Mutating a minibinder against ribosomal protein eL30

The target was the eukaryotic large ribosomal subunit protein eL30.

Target sequence: MAKKSKKNAGDNINAKLQLVMKSGKYQFGRKSCLKALRTGKGKLVVVSSNCPPIQRSVIEYYAMLSKCGVHDYHGDNNDLGTACGKLFRISCLIITDVGDSDIIKTNE

Starting binder sequence: SLTDIFSEAELHAIAQMLLDILVEEDERRARGLPPLMSDERFEEYDRIFKIFRAALRELKERRRAEEERRQ

Structure prediction before any mutation:
């Protein structure tokens, strides 16, 4: 019985992120994430595996208060930057408009 | 557990106070200003904050689950 679900899950999140980058609205960096969370505009926050612990704590707290989801990206800030099609490291980003992506509906 | 000792409002107030302390120190360090506390104390505040945040999350999840059962 051959199953392929784990490989698809990993590739799926990167593809959904790329669609957000093309069709949605987002911001990256801790200040932008916190600002969007405080104003209720955040739909999903994505945090790299090596996001500094205090920054992760702050982001997760505000996300909990604003009912914004938090996705723990299974990759470091280099991997997340590459997944978003950027030439710089991204420790955290917030999606304010998912555009055509169903990244939230998949609920990782 | 903290959920037996503190109400949701109390957990929120304590967690917010701890978070304000963490954010102020983090912003100072990012700007290159002298720290207000040692690295050890900074990490201790973060550990305590995580405990209160976890308790607050637990209460919110219990409330959601109760609402679903009553539907």
């Amino acid at each position: 019985m051959a199953k392929k679900s784990k490989k698809n899950a990993g590739d799926n999140i990167n593809a959904k992120l790329q669609l957000v980058m093309k069709s949605g609205k987002y911001q990256f960096g801790r200040k932008s994430c916190l600002k969007a969370l405080r104003t209720g505009k955040g739909k999903l926050v994505v945090v790299s595996s090596n996001c500094p612990p205090i920054q992760r704590s702050v982001i997760e707290y505000y996300a909990m208060l604003s009912k914004c989801g938090v996705h723990d990206y299974h990759g470091d800030n280099n991997d997340l930057g590459t997944a978003c099609g950027k030439l710089f490291r991204i420790s955290c980003l917030i999606i304010t408009d998912v555009g055509d992506s169903d990244i939230i509906k998949t609920n990782e | 557990s903290l959920t037996d000792i503190f109400s949701e409002a109390e957990l929120h107030a304590i967690a917010q106070m701890l978070l304000d302390i963490l954010v102020e120190e983090d912003e100072r360090r990012a700007r290159g200003l002298p720290p207000l506390m040692s690295d050890e104390r900074f990490e201790e505040y973060d550990r305590i904050f995580k405990i209160f945040r976890a308790a607050l999350r637990e209460l919110k999840e219990r409330r959601r689950a109760e609402e679903e059962r009553r539907q």

All structures and effects described here are computed predictions, and none has been checked by experiment.

Step 1 introduced A15R, V23L and L56Y into the starting binder and was predicted to be harmful. The original residues had rested against target Y61, V58 and M64, respectively, and the variant could not be placed reliably. All three side chains grew, so crowding was a possible cause.

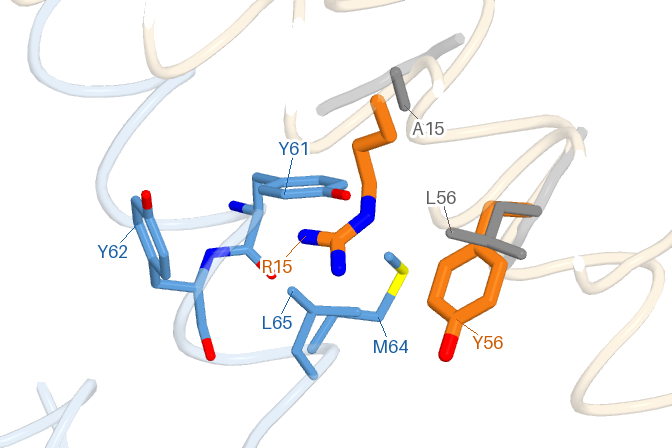
L56Y and A15R near target Y61, Y62, M64 and L65, with old side chains gray, new ones orange and target residues blue. Each close-up shows one of several predicted models, with close polar atoms joined by dashes; only those that persist from model to model count as bonds in the text.

Step 2, R53L in helix 2, was predicted to be harmless, though no improvement, and was not kept. Leucine preserved the packing against target Y61 and M64 but gave up a salt bridge to target E60 and a hydrogen bond to the backbone of target S57. Binder R57 took over the pairing with E60, which may have compensated.

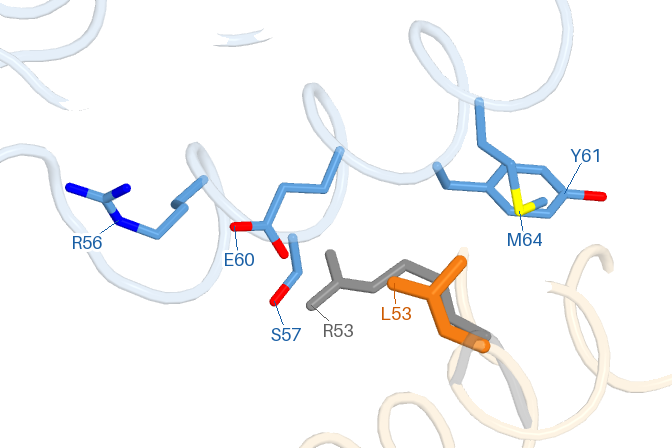
R53L beside target R56, S57, E60, Y61 and M64.

Step 3 combined Q16Y, D26Q and K50F and gave a poorer predicted binder. Binder Q16 had hydrogen-bonded to target Y62, D26 had formed a salt bridge with target R30, and K50 had only grazed target S57. Losing these polar pairings may have mattered, but the new complex was too uncertain to tell.

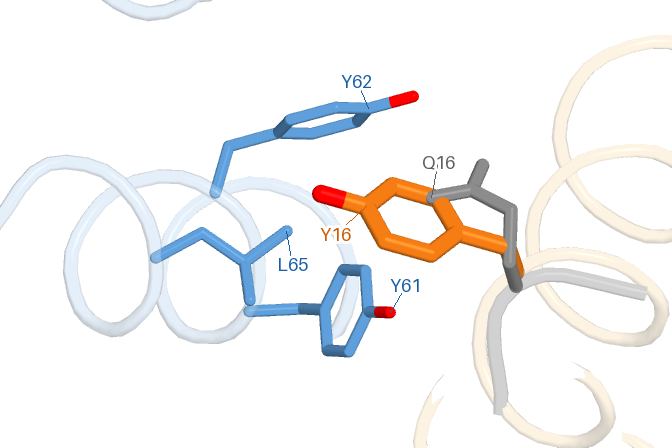
Q16Y with target Y61, Y62 and L65.

In step 4, L19Y alone was expected to reduce affinity. This helix 1 leucine had nestled among target V58, Y61 and Y62. With tyrosine no dependable binding mode emerged, suggesting that the site could not accommodate a long, rigid ring.

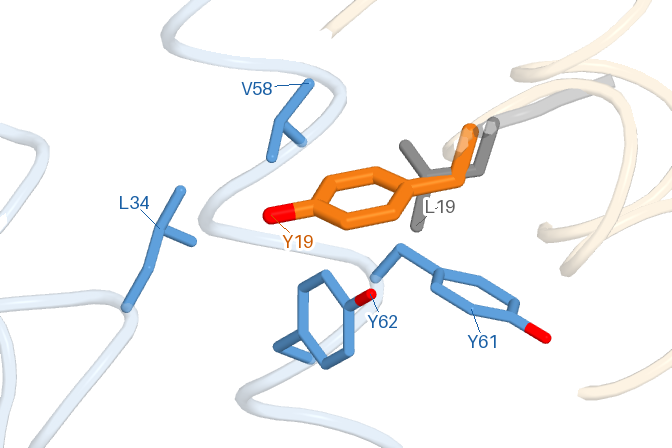
L19Y among target L34, V58, Y61 and Y62.

Step 5 made F42I, D46M and F49L in helix 2 and was predicted to be neutral, so the starting design stayed. I42 still touched target I54. M46 exchanged a hydrogen bond to target S57 for packing across target P53, I54 and S57, while L49 kept target Y61 but lost S57. Gains and losses may have cancelled.

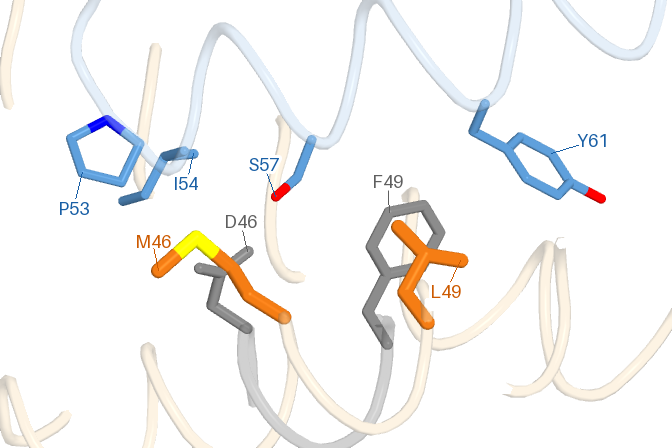
D46M and F49L near target P53, I54, S57 and Y61.

Step 6, R57M, was predicted to be harmful. The arginine had lain against target M64, and the mutant had no reliable placement. Methionine can also pack against nonpolar groups, so that contact did not explain the result; the positive charge near target E60 may have been useful.

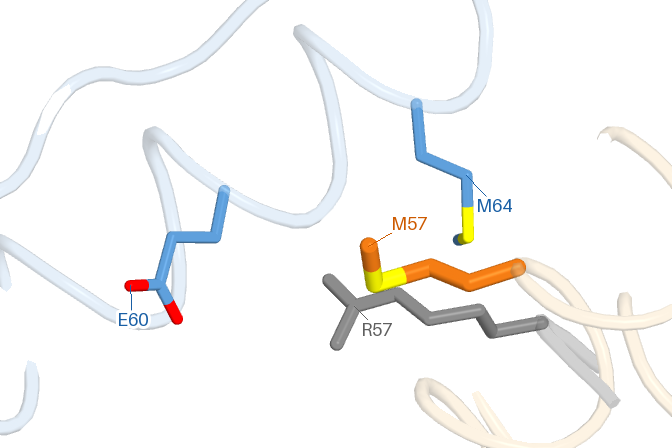
R57M beside target E60 and M64.

Step 7 brought H12E, A15I and L19Y into helix 1 and was expected to reduce affinity. Binder H12 had touched target L65 and A15 target Y61, but the new contacts could not be established. Since L19Y was unfavorable alone, this said little about its companions.

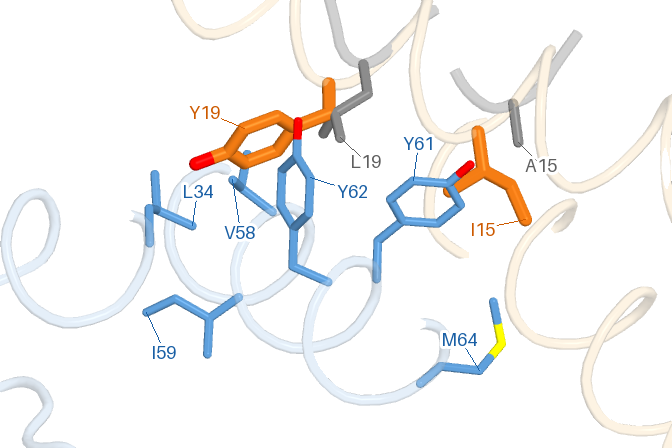
L19Y and A15I with target residues including V58, Y61 and Y62.

Step 8 combined V23A, A30Q, R53Y and K60L and produced a better predicted binder. Y53 gave up the arginine's polar bonds but still lay against target Y61 and M64. L60 settled on target M64, whereas the lysine had only brushed target L65. A23 relinquished the packing against target V58, Q30 remained peripheral, and binder L22 gained contact with target I54. Better nonpolar coverage of M64 was a plausible explanation, although no mutation was isolated. All four were carried forward in the best design so far.

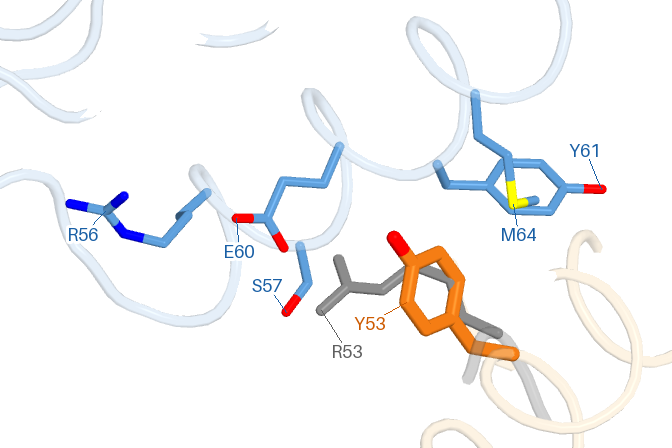
R53Y beside target R56, S57, E60, Y61 and M64.

In step 9, A15M, L56A and R57P were predicted to be very harmful. Binder A15 had faced target Y61, and L56 and R57 had both covered target M64. No trustworthy complex was obtained. Alanine removes packing surface and proline tends to break helices, so either could have undermined helix 2.

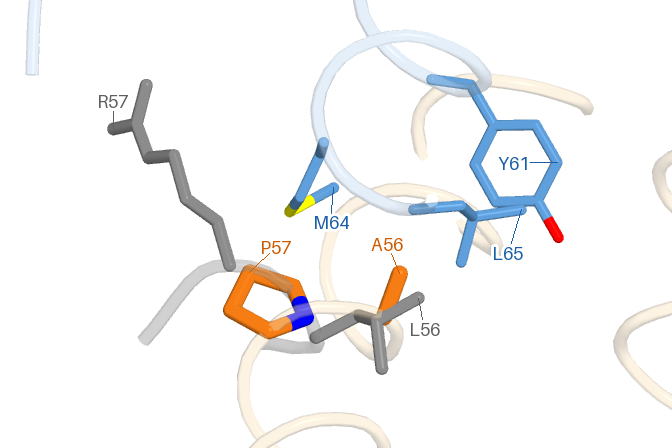
L56A and R57P near target Y61, M64 and L65.

Step 10, H12R, was expected to enhance affinity greatly, and it joined the best design so far. Like the histidine before it, this helix 1 arginine lay against target L65 and shared a backbone hydrogen bond with target Y61. Elsewhere, binder A15 lost its packing against Y61. The contacts did not explain so large a gain.

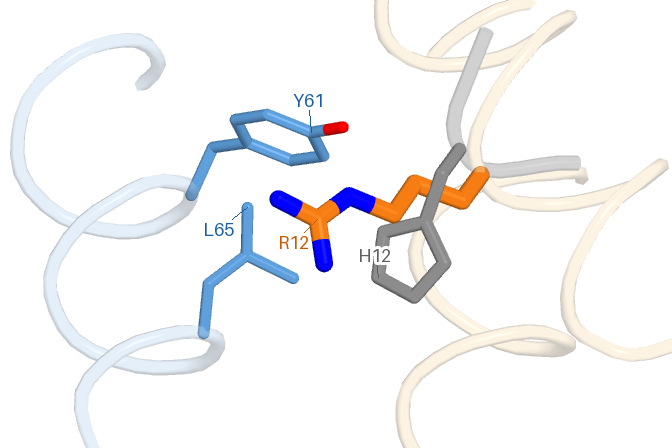
H12R with target Y61 and L65.

Step 11 added D46F, F49Y and L56F and was predicted to be helpful. Where D46 had by now only skimmed target I54, F46 covered target P53 and I54. F56 extended the leucine's contact with target M64 to target Y61 and L65, while Y49 loosened its contact with Y61. Broad aromatic faces probably suited these two nonpolar patches. All three mutations entered the best design so far.

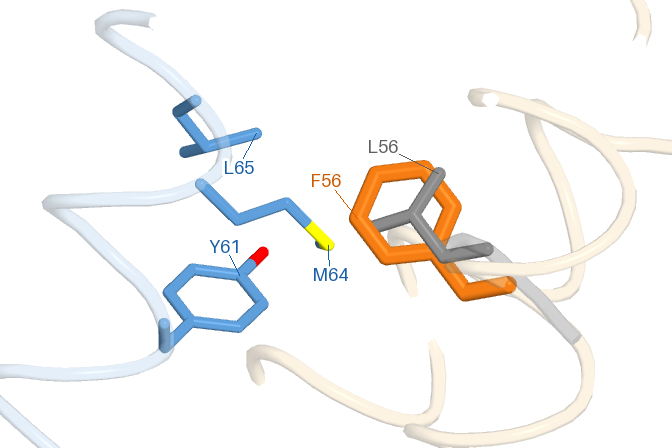
L56F among target Y61, M64 and L65.

Step 12, with L19A, A23V and F46Y, gave a far poorer predicted binder. Binder L19 had spanned target S57, V58 and Y61, and F46 had covered target P53 and I54; A23V restored a starting residue. The variant's placement was uncertain, but shortening the leucine could have left a gap.

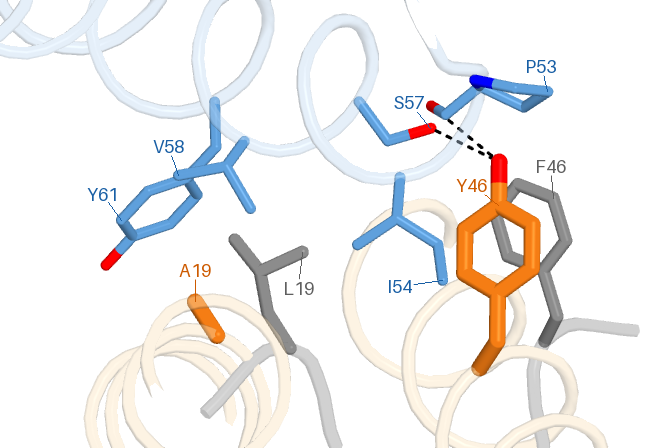
F46Y and L19A near target P53, I54, S57, V58 and Y61.

Step 13 made F6L, L19A and Y49F and was expected to reduce affinity sharply. Binder position 6, in a loop, had no stable target contact before or after, and F49 packed more closely against target S57 and Y61. A19 kept target Y61 but lost target S57 and V58. That loss seemed the likeliest cause, and new bonds from binder D20 to target R38 and Y62 did not rescue the design.

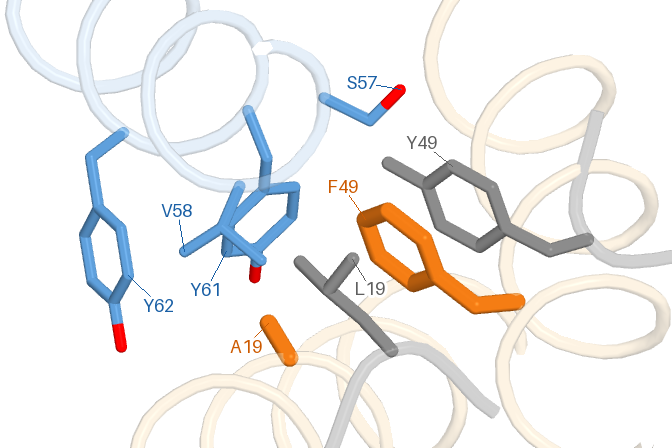
L19A and Y49F with target S57, V58, Y61 and Y62.

In step 14, Y53F was predicted to be harmless but brought no clear gain, so tyrosine stayed. Both rings lay against target E60, Y61 and M64, suggesting that the hydroxyl contributed little.

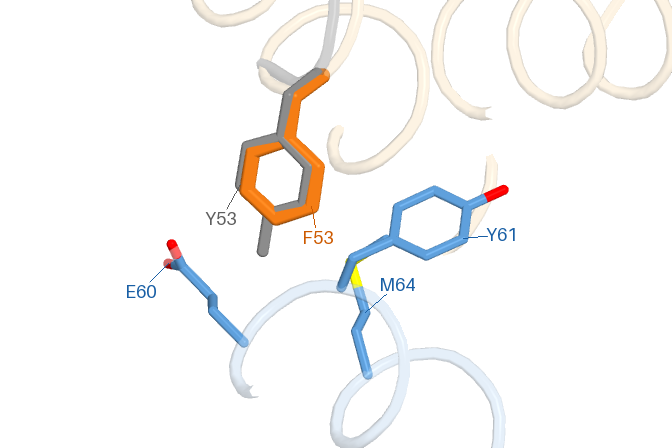
Y53F beside target E60, Y61 and M64.

Step 15 combined R12Q, F46L, Y49A and R57F and was predicted to be strongly harmful. It removed the arginines that touched target L65 and M64, the ring over target P53 and I54, and another ring near target Y61. Without a credible model of the complex, these losses could not be weighed separately.

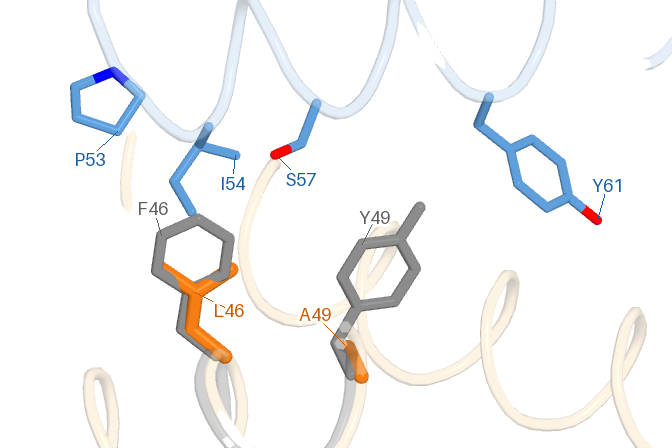
F46L and Y49A near target P53, I54, S57 and Y61.

Step 16, comprising R12F, L19Y and D26M, yielded a much poorer predicted binder. These helix 1 positions had touched the target from L65 through V58 to I54, and their new contacts were unresolved. Tyrosine at 19 was again suspect, perhaps compounded by the loss of binder R12.

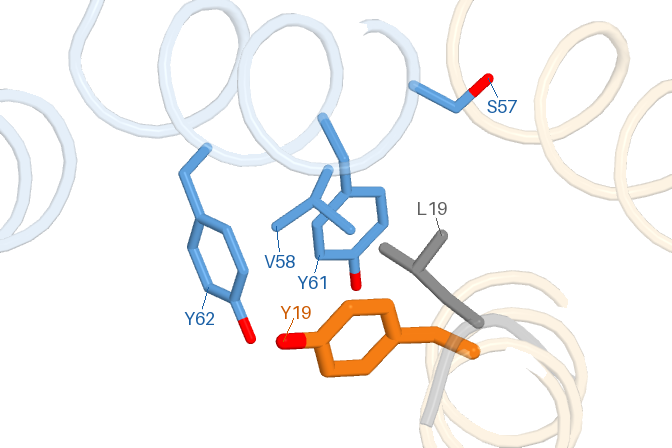
L19Y among target S57, V58, Y61 and Y62.

In step 17, R12I, A15F and D26M were expected to reduce affinity greatly. Binder L19 was intact, yet no convincing arrangement emerged. Replacing the arginine beside target L65, forcing a ring next to target Y61, or changing the aspartate beside target I54 could each have contributed.

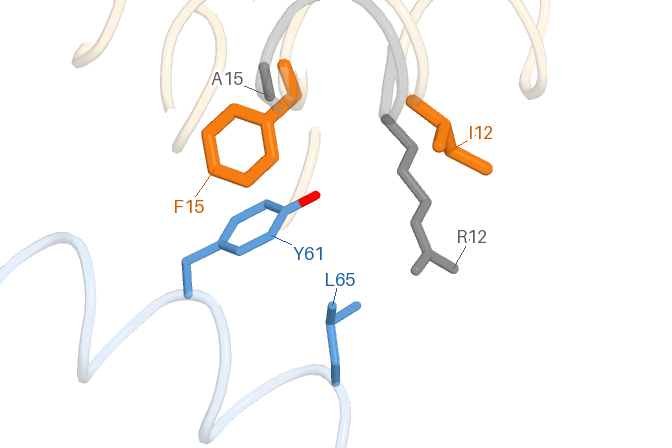
R12I and A15F with target Y61 and L65.

Step 18 made E25D, F46D and F56L and was predicted to be very harmful. Binder position 25 had no lasting target contact in either form. D46 lost target P53 and scarcely reached target I54, from which binder L22 also withdrew. L56 kept target M64 but lost target Y61 and L65. This supported the value of the two phenylalanines without separating their effects.

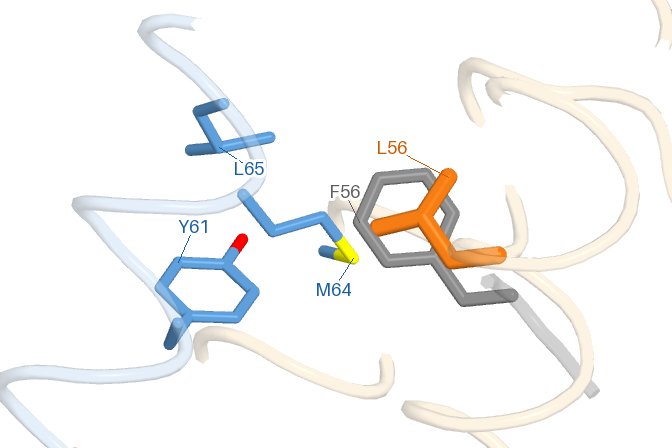
F56L near target Y61, M64 and L65.

The best design overall came from step 11 and was a far better predicted binder than the start, with a confidently modelled interface. It carried H12R, V23A, A30Q, D46F, F49Y, R53Y, L56F and K60L.

Final binder sequence: SLTDIFSEAELRAIAQMLLDILAEEDERRQRGLPPLMSDERFEEYFRIYKIFYAAFRELLERRRAEEERRQ

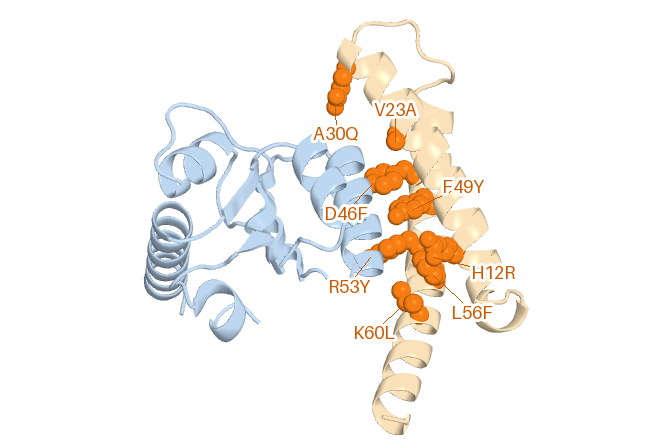
The final complex, with the target pale blue, the binder pale orange and side chains that differ from the start as orange spheres.

The predictions favored a binder that covered the largely nonpolar target helix from P53 to L65. On binder helix 1, they favored arginine at 12 beside target L65, the clearest single gain, and leucine at 19 against target S57, V58 and Y61. Binder Q16 supplied hydrogen bonds to target Y61 and Y62, while binder L22 and D26 rested on target I54.

On helix 2, they favored aromatic and other nonpolar side chains, mostly judged in groups: binder F42 and F46 at target I54, and binder Y53, F56 and L60 around target M64. Tyrosine and phenylalanine served about equally at 53. Arginine was preferred at 57, and binder R64 hydrogen-bonded to the backbone of target M64 and L65 despite the like charge of target K67 nearby.

The predictions disfavored tyrosine at binder position 19 and methionine at 57, each tested alone. Every variant that shrank L19, enlarged A15, or replaced R12, D26, F46 or F56 was also a poorer predicted binder, although those mutations always came with others.